# Nanobody designs against the DUF4242 domain-containing protein from Arenimonas sp. SCN 70-307

Target sequence: MPQYLIEREIPGAGSMSGEQLRDASRHSNDVLAQLGPEIQWVHSYVAGDKIYCVYNAPSEDLIRSHAEKSGFPANRITPVSAVINPATAK

Starting nanobody, numbered sequentially along the chain: QVQLVESGGGLVQAGDSLRLSCAASGRTDSIYWMGWFRQAPGKERERVASIFVILDFTDYADSVKGRFTISRDNAKRTLYLQMNTLKPEDTAVYYCAAKGPRGLEYWGQGTQVTVSS

The predicted pose of the binder on its target:
């Protein structure tokens, strides 16, 4: 299944509290449940004025549908070519 | 098609309060972010306060934390900026802004706030 990196411009994102992050996550999960099992949220990084999301989905269209239904922006959607880590050196 | 109109600016003295309003009209149901910016003469426009509509997450520039409060009235389609303990350095044109889907940005024409010492 294709994987995508989504950049979301949210001023002040890195200052969100744990409660705010929980609320955002719950809201995202509610929208994902409406869209069905083909779109999967892997994880996100919240830093500075952005949230960087990693999703598995069959196409960009479903990622944009999630953005539109949730109200989260999807400013840039980039297909992930590879994921590397220290074990990749082996 | 979103239109934003600011009001509530004026001339005040240091220590005073002002409340700015931003009336939004048109297709506002897709707006996910709103905020206030300001631009002083000879300076770049800076974000003052913002609100993320879905979560009501607010964020403030350090220079206004504790003095300014952003809020909105969804029923009236109005964004507010309550400005307390005003200082001469708060003098600027204040702009209301909103963001919609696909990178659309909307801006008001601005309202002048002048704080005299």
């Amino acid at each position: 299944m294709p994987q995508y990196l989504i950049e979301r411009e949210i001023p002040g994102a890195g200052s969100m509290s744990g409660e705010q992050l929980r609320d955002a996550s719950r809201h995202s999960n509610d929208v994902l449940a409406q869209l069905g099992p083909e779109i999967q949220w892997v994880h996100s990084y919240v830093a500075g004025d952005k949230i960087y999301c990693v999703y598995n989905a069959p196409s960009e269209d479903l990622i944009r549908s999630h953005a539109e239904k949730s109200g989260f922006p999807a400013n840039r959607i980039t297909p992930v070519s590879a994921v590397i880590n220290p074990a990749t050196a082996k | 098609q979103v239109q934003l109109v600011e009001s509530g600016g004026g001339l005040v003295q240091a220590g005073d309060s002002l409340r700015l309003s931003c009336a939004a009209s048109g297709r506002t149901d897709s707006i996910y972010w709103m905020g206030w910016f300001r631009q002083a003469p000879g300076k770049e426009r800076e974000r003052v306060a913002s609100i993320f509509v879905i979560l009501d997450f607010t964020d403030y520039a350090d220079s206004v934390k504790g003095r300014f409060t952003i809020s909105r009235d969804n029923a009236k389609r109005t964004l507010y900026l309550q400005m307390n303990t005003l200082k001469p350095e708060d003098t600027a044109v204040y702009y209301c802004a909103a963001k919609g889907p696909r990178g659309l940005e909307y801006w008001g024409q601005g309202t002048q706030v002048t704080v005299s010492s």

All structures and binding effects here are computed predictions that would need testing in the laboratory.

## Design 1: L55G

Problem: Does the L55G variant gain or lose affinity relative to the incumbent, the best design so far?

Solution: It loses predicted affinity. In the binder's CDR2 loop, L55 rests against target A24 and F72. Glycine has no side chain to replace those hydrophobic contacts, and although binder I54 picks up A24, that apparently does not compensate. The starting design remains the incumbent.

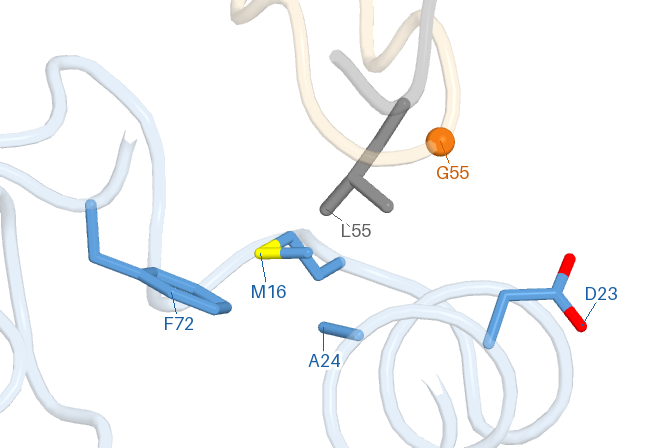
L55G near target M16, D23, A24 and F72, with the old side chain gray, the new one orange and target residues blue. Throughout, dashed lines are the polar contacts of just the one model drawn; a bond that most other predictions lack is treated as absent in the text.

## Design 2: F57I

Problem: How does F57I alter recognition of the target?

Solution: Predicted recognition worsens sharply. The CDR2 ring of F57 lies across target G12, M16 and Q20. With isoleucine, the binder cannot be placed reliably, which suggests that hydrophobicity alone does not replace a broad, flat ring. F57 stays.

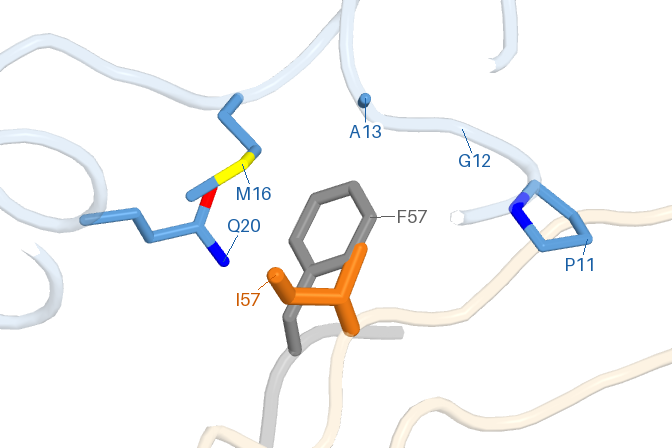
F57I with target G12, M16 and Q20.

## Design 3: F52Y

Problem: Does the F52Y variant bind less or more avidly than the incumbent?

Solution: Far less avidly, by prediction. F52 in CDR2 nestles among target I10, F72 and P73, all nonpolar loop residues. The tyrosine variant has no dependable binding geometry, perhaps because its hydroxyl finds neither room nor a hydrogen-bond partner. F52 is retained.

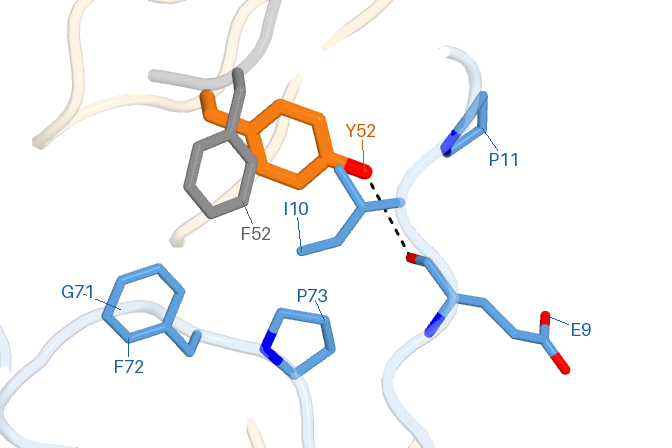
F52Y with target I10, F72 and P73.

## Design 4: D29F

Problem: Verdict on D29F?

Solution: About neutral for predicted binding. Neither aspartate nor phenylalanine at this CDR1 position touches the target consistently, so the added hydrophobic surface seems to go unused. The incumbent stands.

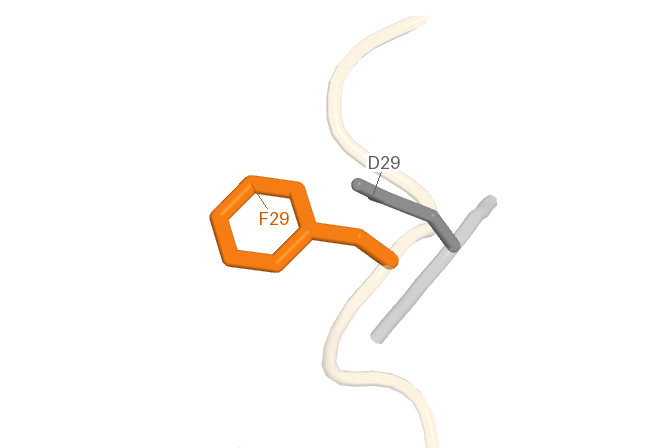
D29F, with no target residue near enough to be drawn.

## Design 5: L55H

Problem: Does L55H weaken or strengthen the association?

Solution: It greatly weakens the modelled association. Leucine gives target A24 and F72 a nonpolar partner, whereas histidine leaves the binder's placement uncertain. A polar, rigid ring probably suits this spot poorly, and the swap is dropped.

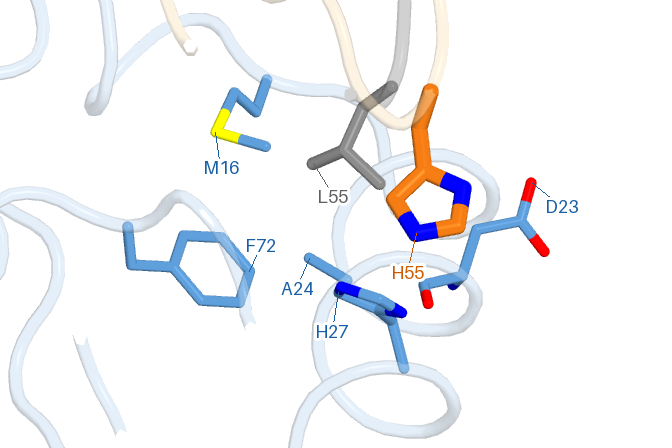
L55H with target A24, H27 and F72.

## Design 6: F57M

Problem: Does the F57M variant gain or lose affinity?

Solution: It loses a great deal of predicted affinity, and no convincing complex emerges. Methionine is long and hydrophobic, but its flexible chain may cover target G12, M16 and Q20 less well than a rigid ring does. The incumbent is unchanged.

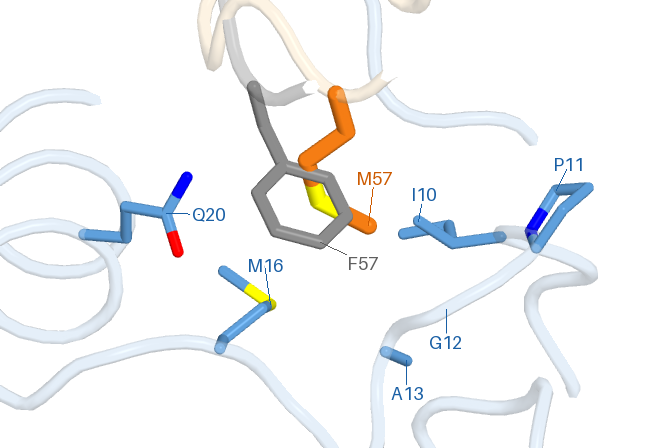
F57M with target G12, M16 and Q20.

## Design 7: F57V

Problem: What does F57V do to recognition?

Solution: Computed recognition worsens, and the bound arrangement is again uncertain. Valine is probably too short to span target G12, M16 and Q20 as phenylalanine does. The contacts do not explain why it costs less than isoleucine or methionine. F57 stays.

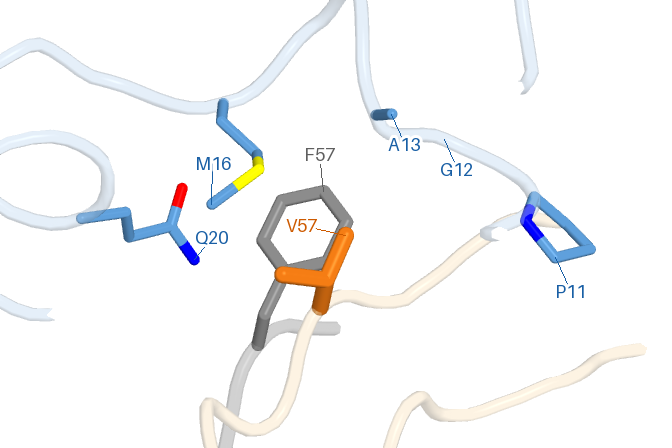
F57V with target G12, M16 and Q20.

## Design 8: L55I

Problem: Does the L55I variant bind less or more avidly?

Solution: More avidly, in the prediction. Isoleucine keeps target A24 and trades F72 for M16, Q20 and D23. Still nonpolar but branched nearer the backbone, it seems to fit the helix bearing Q20, D23 and A24 better.

Elsewhere, binder F52 reaches target M16, binder K99 forms a salt bridge with target E9, and binder D59 leaves target G12. L55I is carried forward.

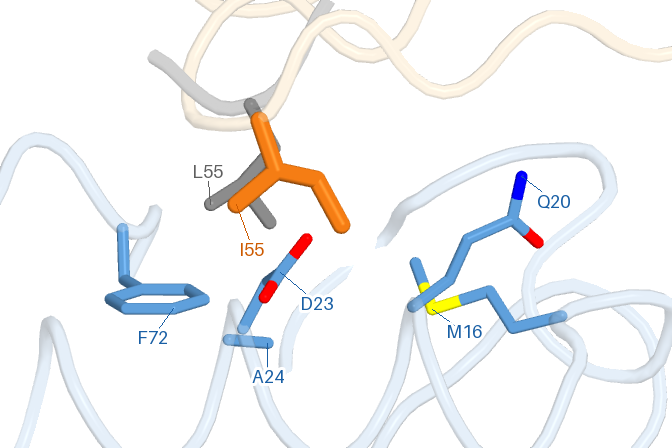
L55I with target M16, Q20, D23, A24 and F72.

## Design 9: K99R+P101S

Problem: Verdict on K99R+P101S?

Solution: Beneficial for predicted binding. In CDR3, R99 keeps the salt bridge to target E9 but gives up lysine's contact with P11. Neither proline nor serine at 101 engages the target steadily. Binder R47, in the framework, now meets target P11, and D59 regains G12, while binder W33 loses a hydrogen bond to the P11 backbone.

Because the swaps arrive together, neither can claim the gain alone. Both join the incumbent.

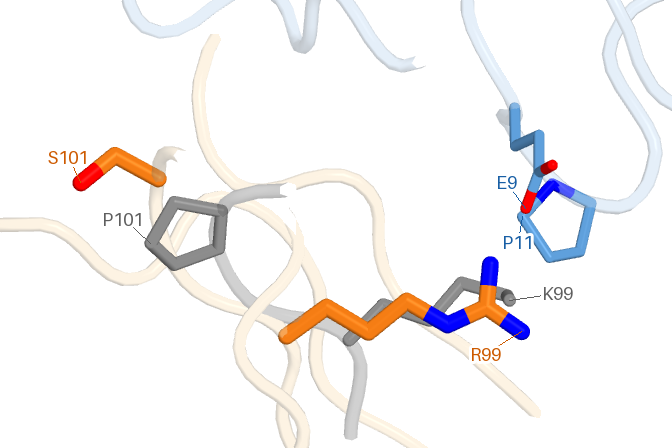
K99R+P101S with target E9 and P11.

## Design 10: W33I

Problem: Does W33I weaken or strengthen the association?

Solution: It greatly strengthens the predicted association. W33 in CDR1 leans on target P11, whereas isoleucine only grazes E9, I10 and P11, and binder D59 gains contact with P11. These contacts hardly explain so large a gain, but removing the bulky indole may let the target loop settle more comfortably. W33I is kept.

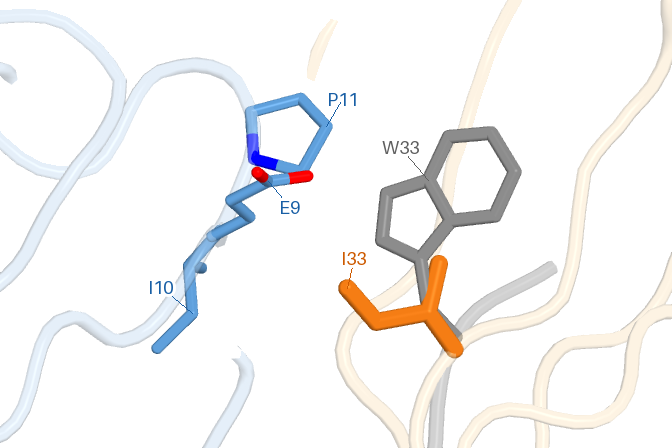
W33I with target E9, I10 and P11.

## Design 11: Y32D

Problem: Does the Y32D variant gain or lose affinity?

Solution: Neither; predicted affinity is about the same. Y32 in CDR1 touches target P73 and hydrogen-bonds to N75. Aspartate keeps only the P73 contact, while binder R99 gains a hydrogen bond to the backbone of target E9. The tyrosine appears dispensable, but the swap is not adopted.

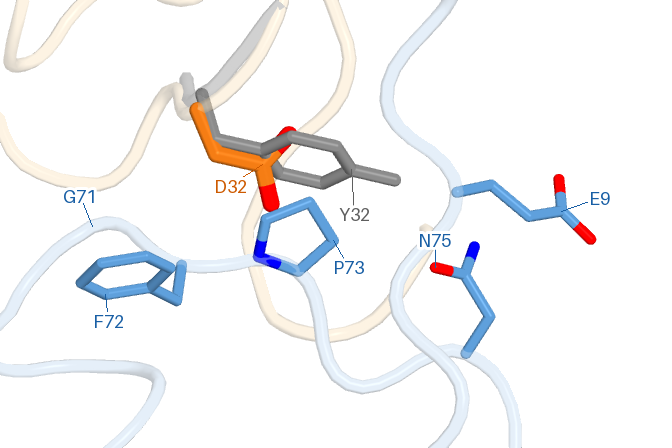
Y32D with target E9, P73 and N75.

## Design 12: F52Y

Problem: How does F52Y alter recognition in the current incumbent?

Solution: Predicted recognition again worsens sharply. F52 now sits among target I10, M16 and F72, and tyrosine once more leaves no trustworthy placement. The intervening swaps apparently make this hydrophobic site no more welcoming to a hydroxyl. F52 stays.

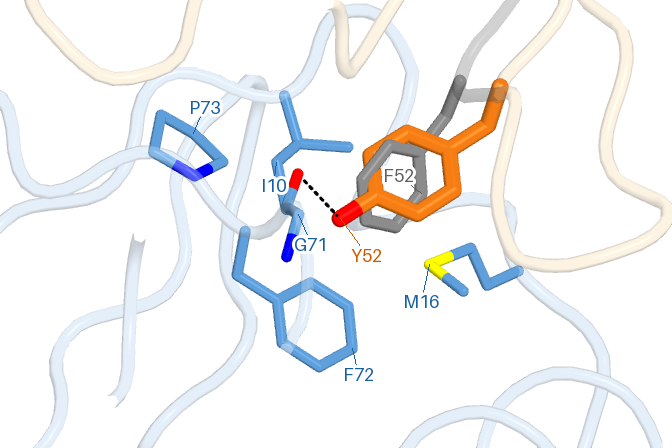
F52Y with target I10, M16 and F72.

## Design 13: Y32A

Problem: Does the Y32A variant bind less or more avidly?

Solution: It is expected to bind more avidly. Alanine keeps target P73 and gives up the hydrogen bond to N75. Meanwhile, binder S101 comes against target A67 and hydrogen-bonds to the backbones of A67 and F72.

A small, uncharged residue may let CDR3 settle closer. Aspartate also removes the ring without this benefit, so its charge or extra size may matter. Y32A is carried forward.

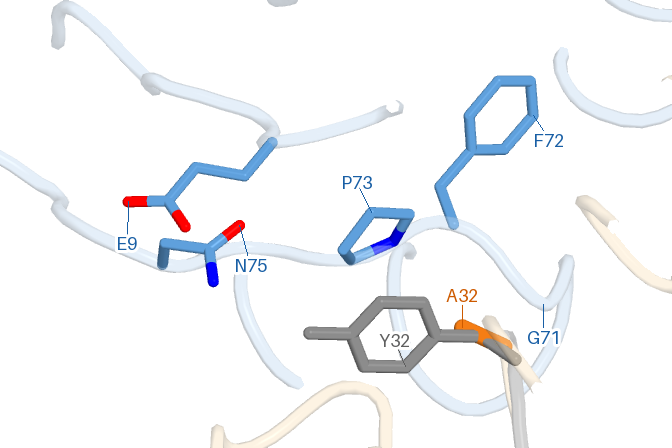
Y32A with target F72, P73 and N75.

## Design 14: F52Y+S101Y

Problem: Verdict on F52Y+S101Y?

Solution: Strongly detrimental to predicted binding, with no reliable complex. In the incumbent, F52 meets target I10, M16 and F72. S101 fits against target A67 and E68, hydrogen-bonds to the A67 and F72 backbones, and makes a backbone-to-backbone bond with A74.

Tyrosine could crowd that snug serine site, but F52Y alone already causes a large loss, so the effect of S101Y is unknown. Neither is kept.

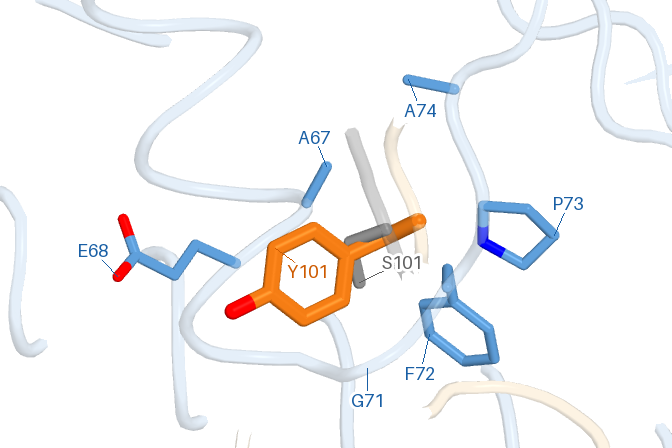
S101Y with target A67, E68, F72 and A74.

## Design 15: I33M

Problem: Does I33M weaken or strengthen the association?

Solution: It does neither appreciably, as modelled. In this setting both isoleucine and methionine contact target I10, although the swap costs binder S50 its contact with target P11. The position seems to accept either medium-sized nonpolar chain. I33 remains.

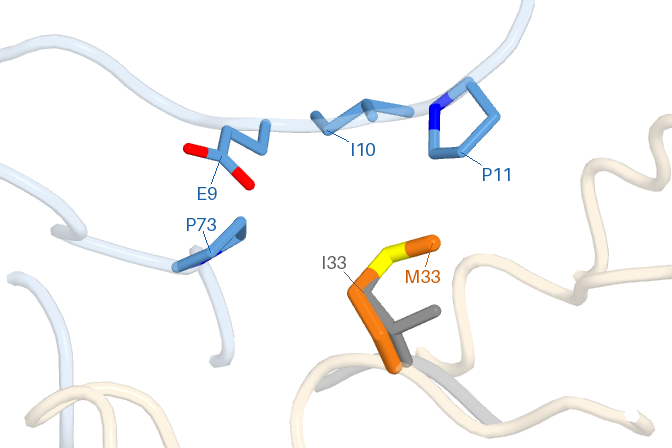
I33M with target I10 and P11.

## Design 16: F57G

Problem: Does the F57G variant gain or lose affinity?

Solution: It loses much of its predicted affinity. F57 covers target G12, S15, M16 and Q20, whereas glycine merely brushes Q20. Farther away, binder S101 loses its hydrogen bond to the target F72 backbone, and binder R102 is no longer near the like-charged target R64. The ring probably helps seat the whole binder, and it stays.

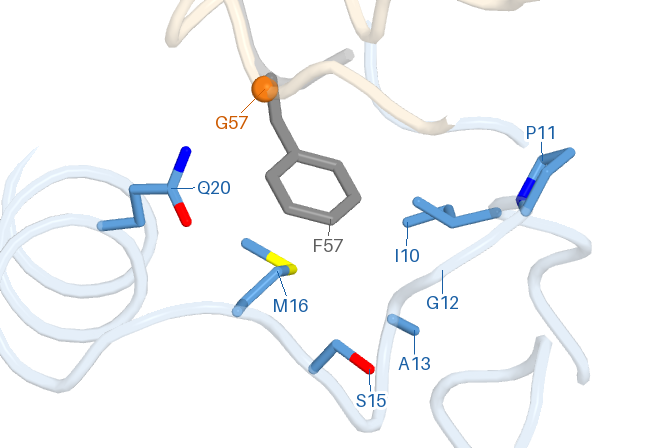
F57G with target G12, S15, M16 and Q20.

## The final design: Y32A+W33I+L55I+K99R+P101S

Design 13 is the best overall, with a confidently modelled interface and far better predicted binding than the start.

Final sequence: QVQLVESGGGLVQAGDSLRLSCAASGRTDSIAIMGWFRQAPGKERERVASIFVIIDFTDYADSVKGRFTISRDNAKRTLYLQMNTLKPEDTAVYYCAARGSRGLEYWGQGTQVTVSS

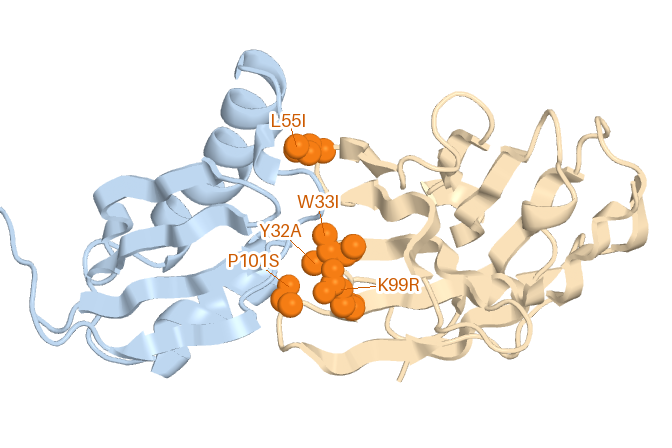
The final complex, with the target pale blue, the binder pale orange and side chains that differ from the start as orange spheres.

## What this target wants from a binder

The predictions favor a hydrophobic CDR2 core: F52 against target I10, M16 and F72, and F57 across G12, S15, M16 and Q20. Isoleucine is the best residue tried at binder 55, facing target M16, Q20, D23 and A24. Binder I54 adjoins target H27, G71 and F72, while R47, S50 and D59 gather around target P11.

In CDR1, they favor less bulk: alanine at 32 beside target P73, and isoleucine or methionine at 33 beside I10.

In CDR3, the favored design pairs R99 with target E9 and R102 with E68, despite nearby R64, while the small, polar S101 bonds to the target backbone. These residues are not tested individually, so their separate worth is less certain.

The predictions argue against tyrosine at binder 52, aliphatic residues or glycine at 57, glycine or histidine at 55, and tryptophan at 33. Adding a ring at 29, out of the target's reach, brings no predicted benefit.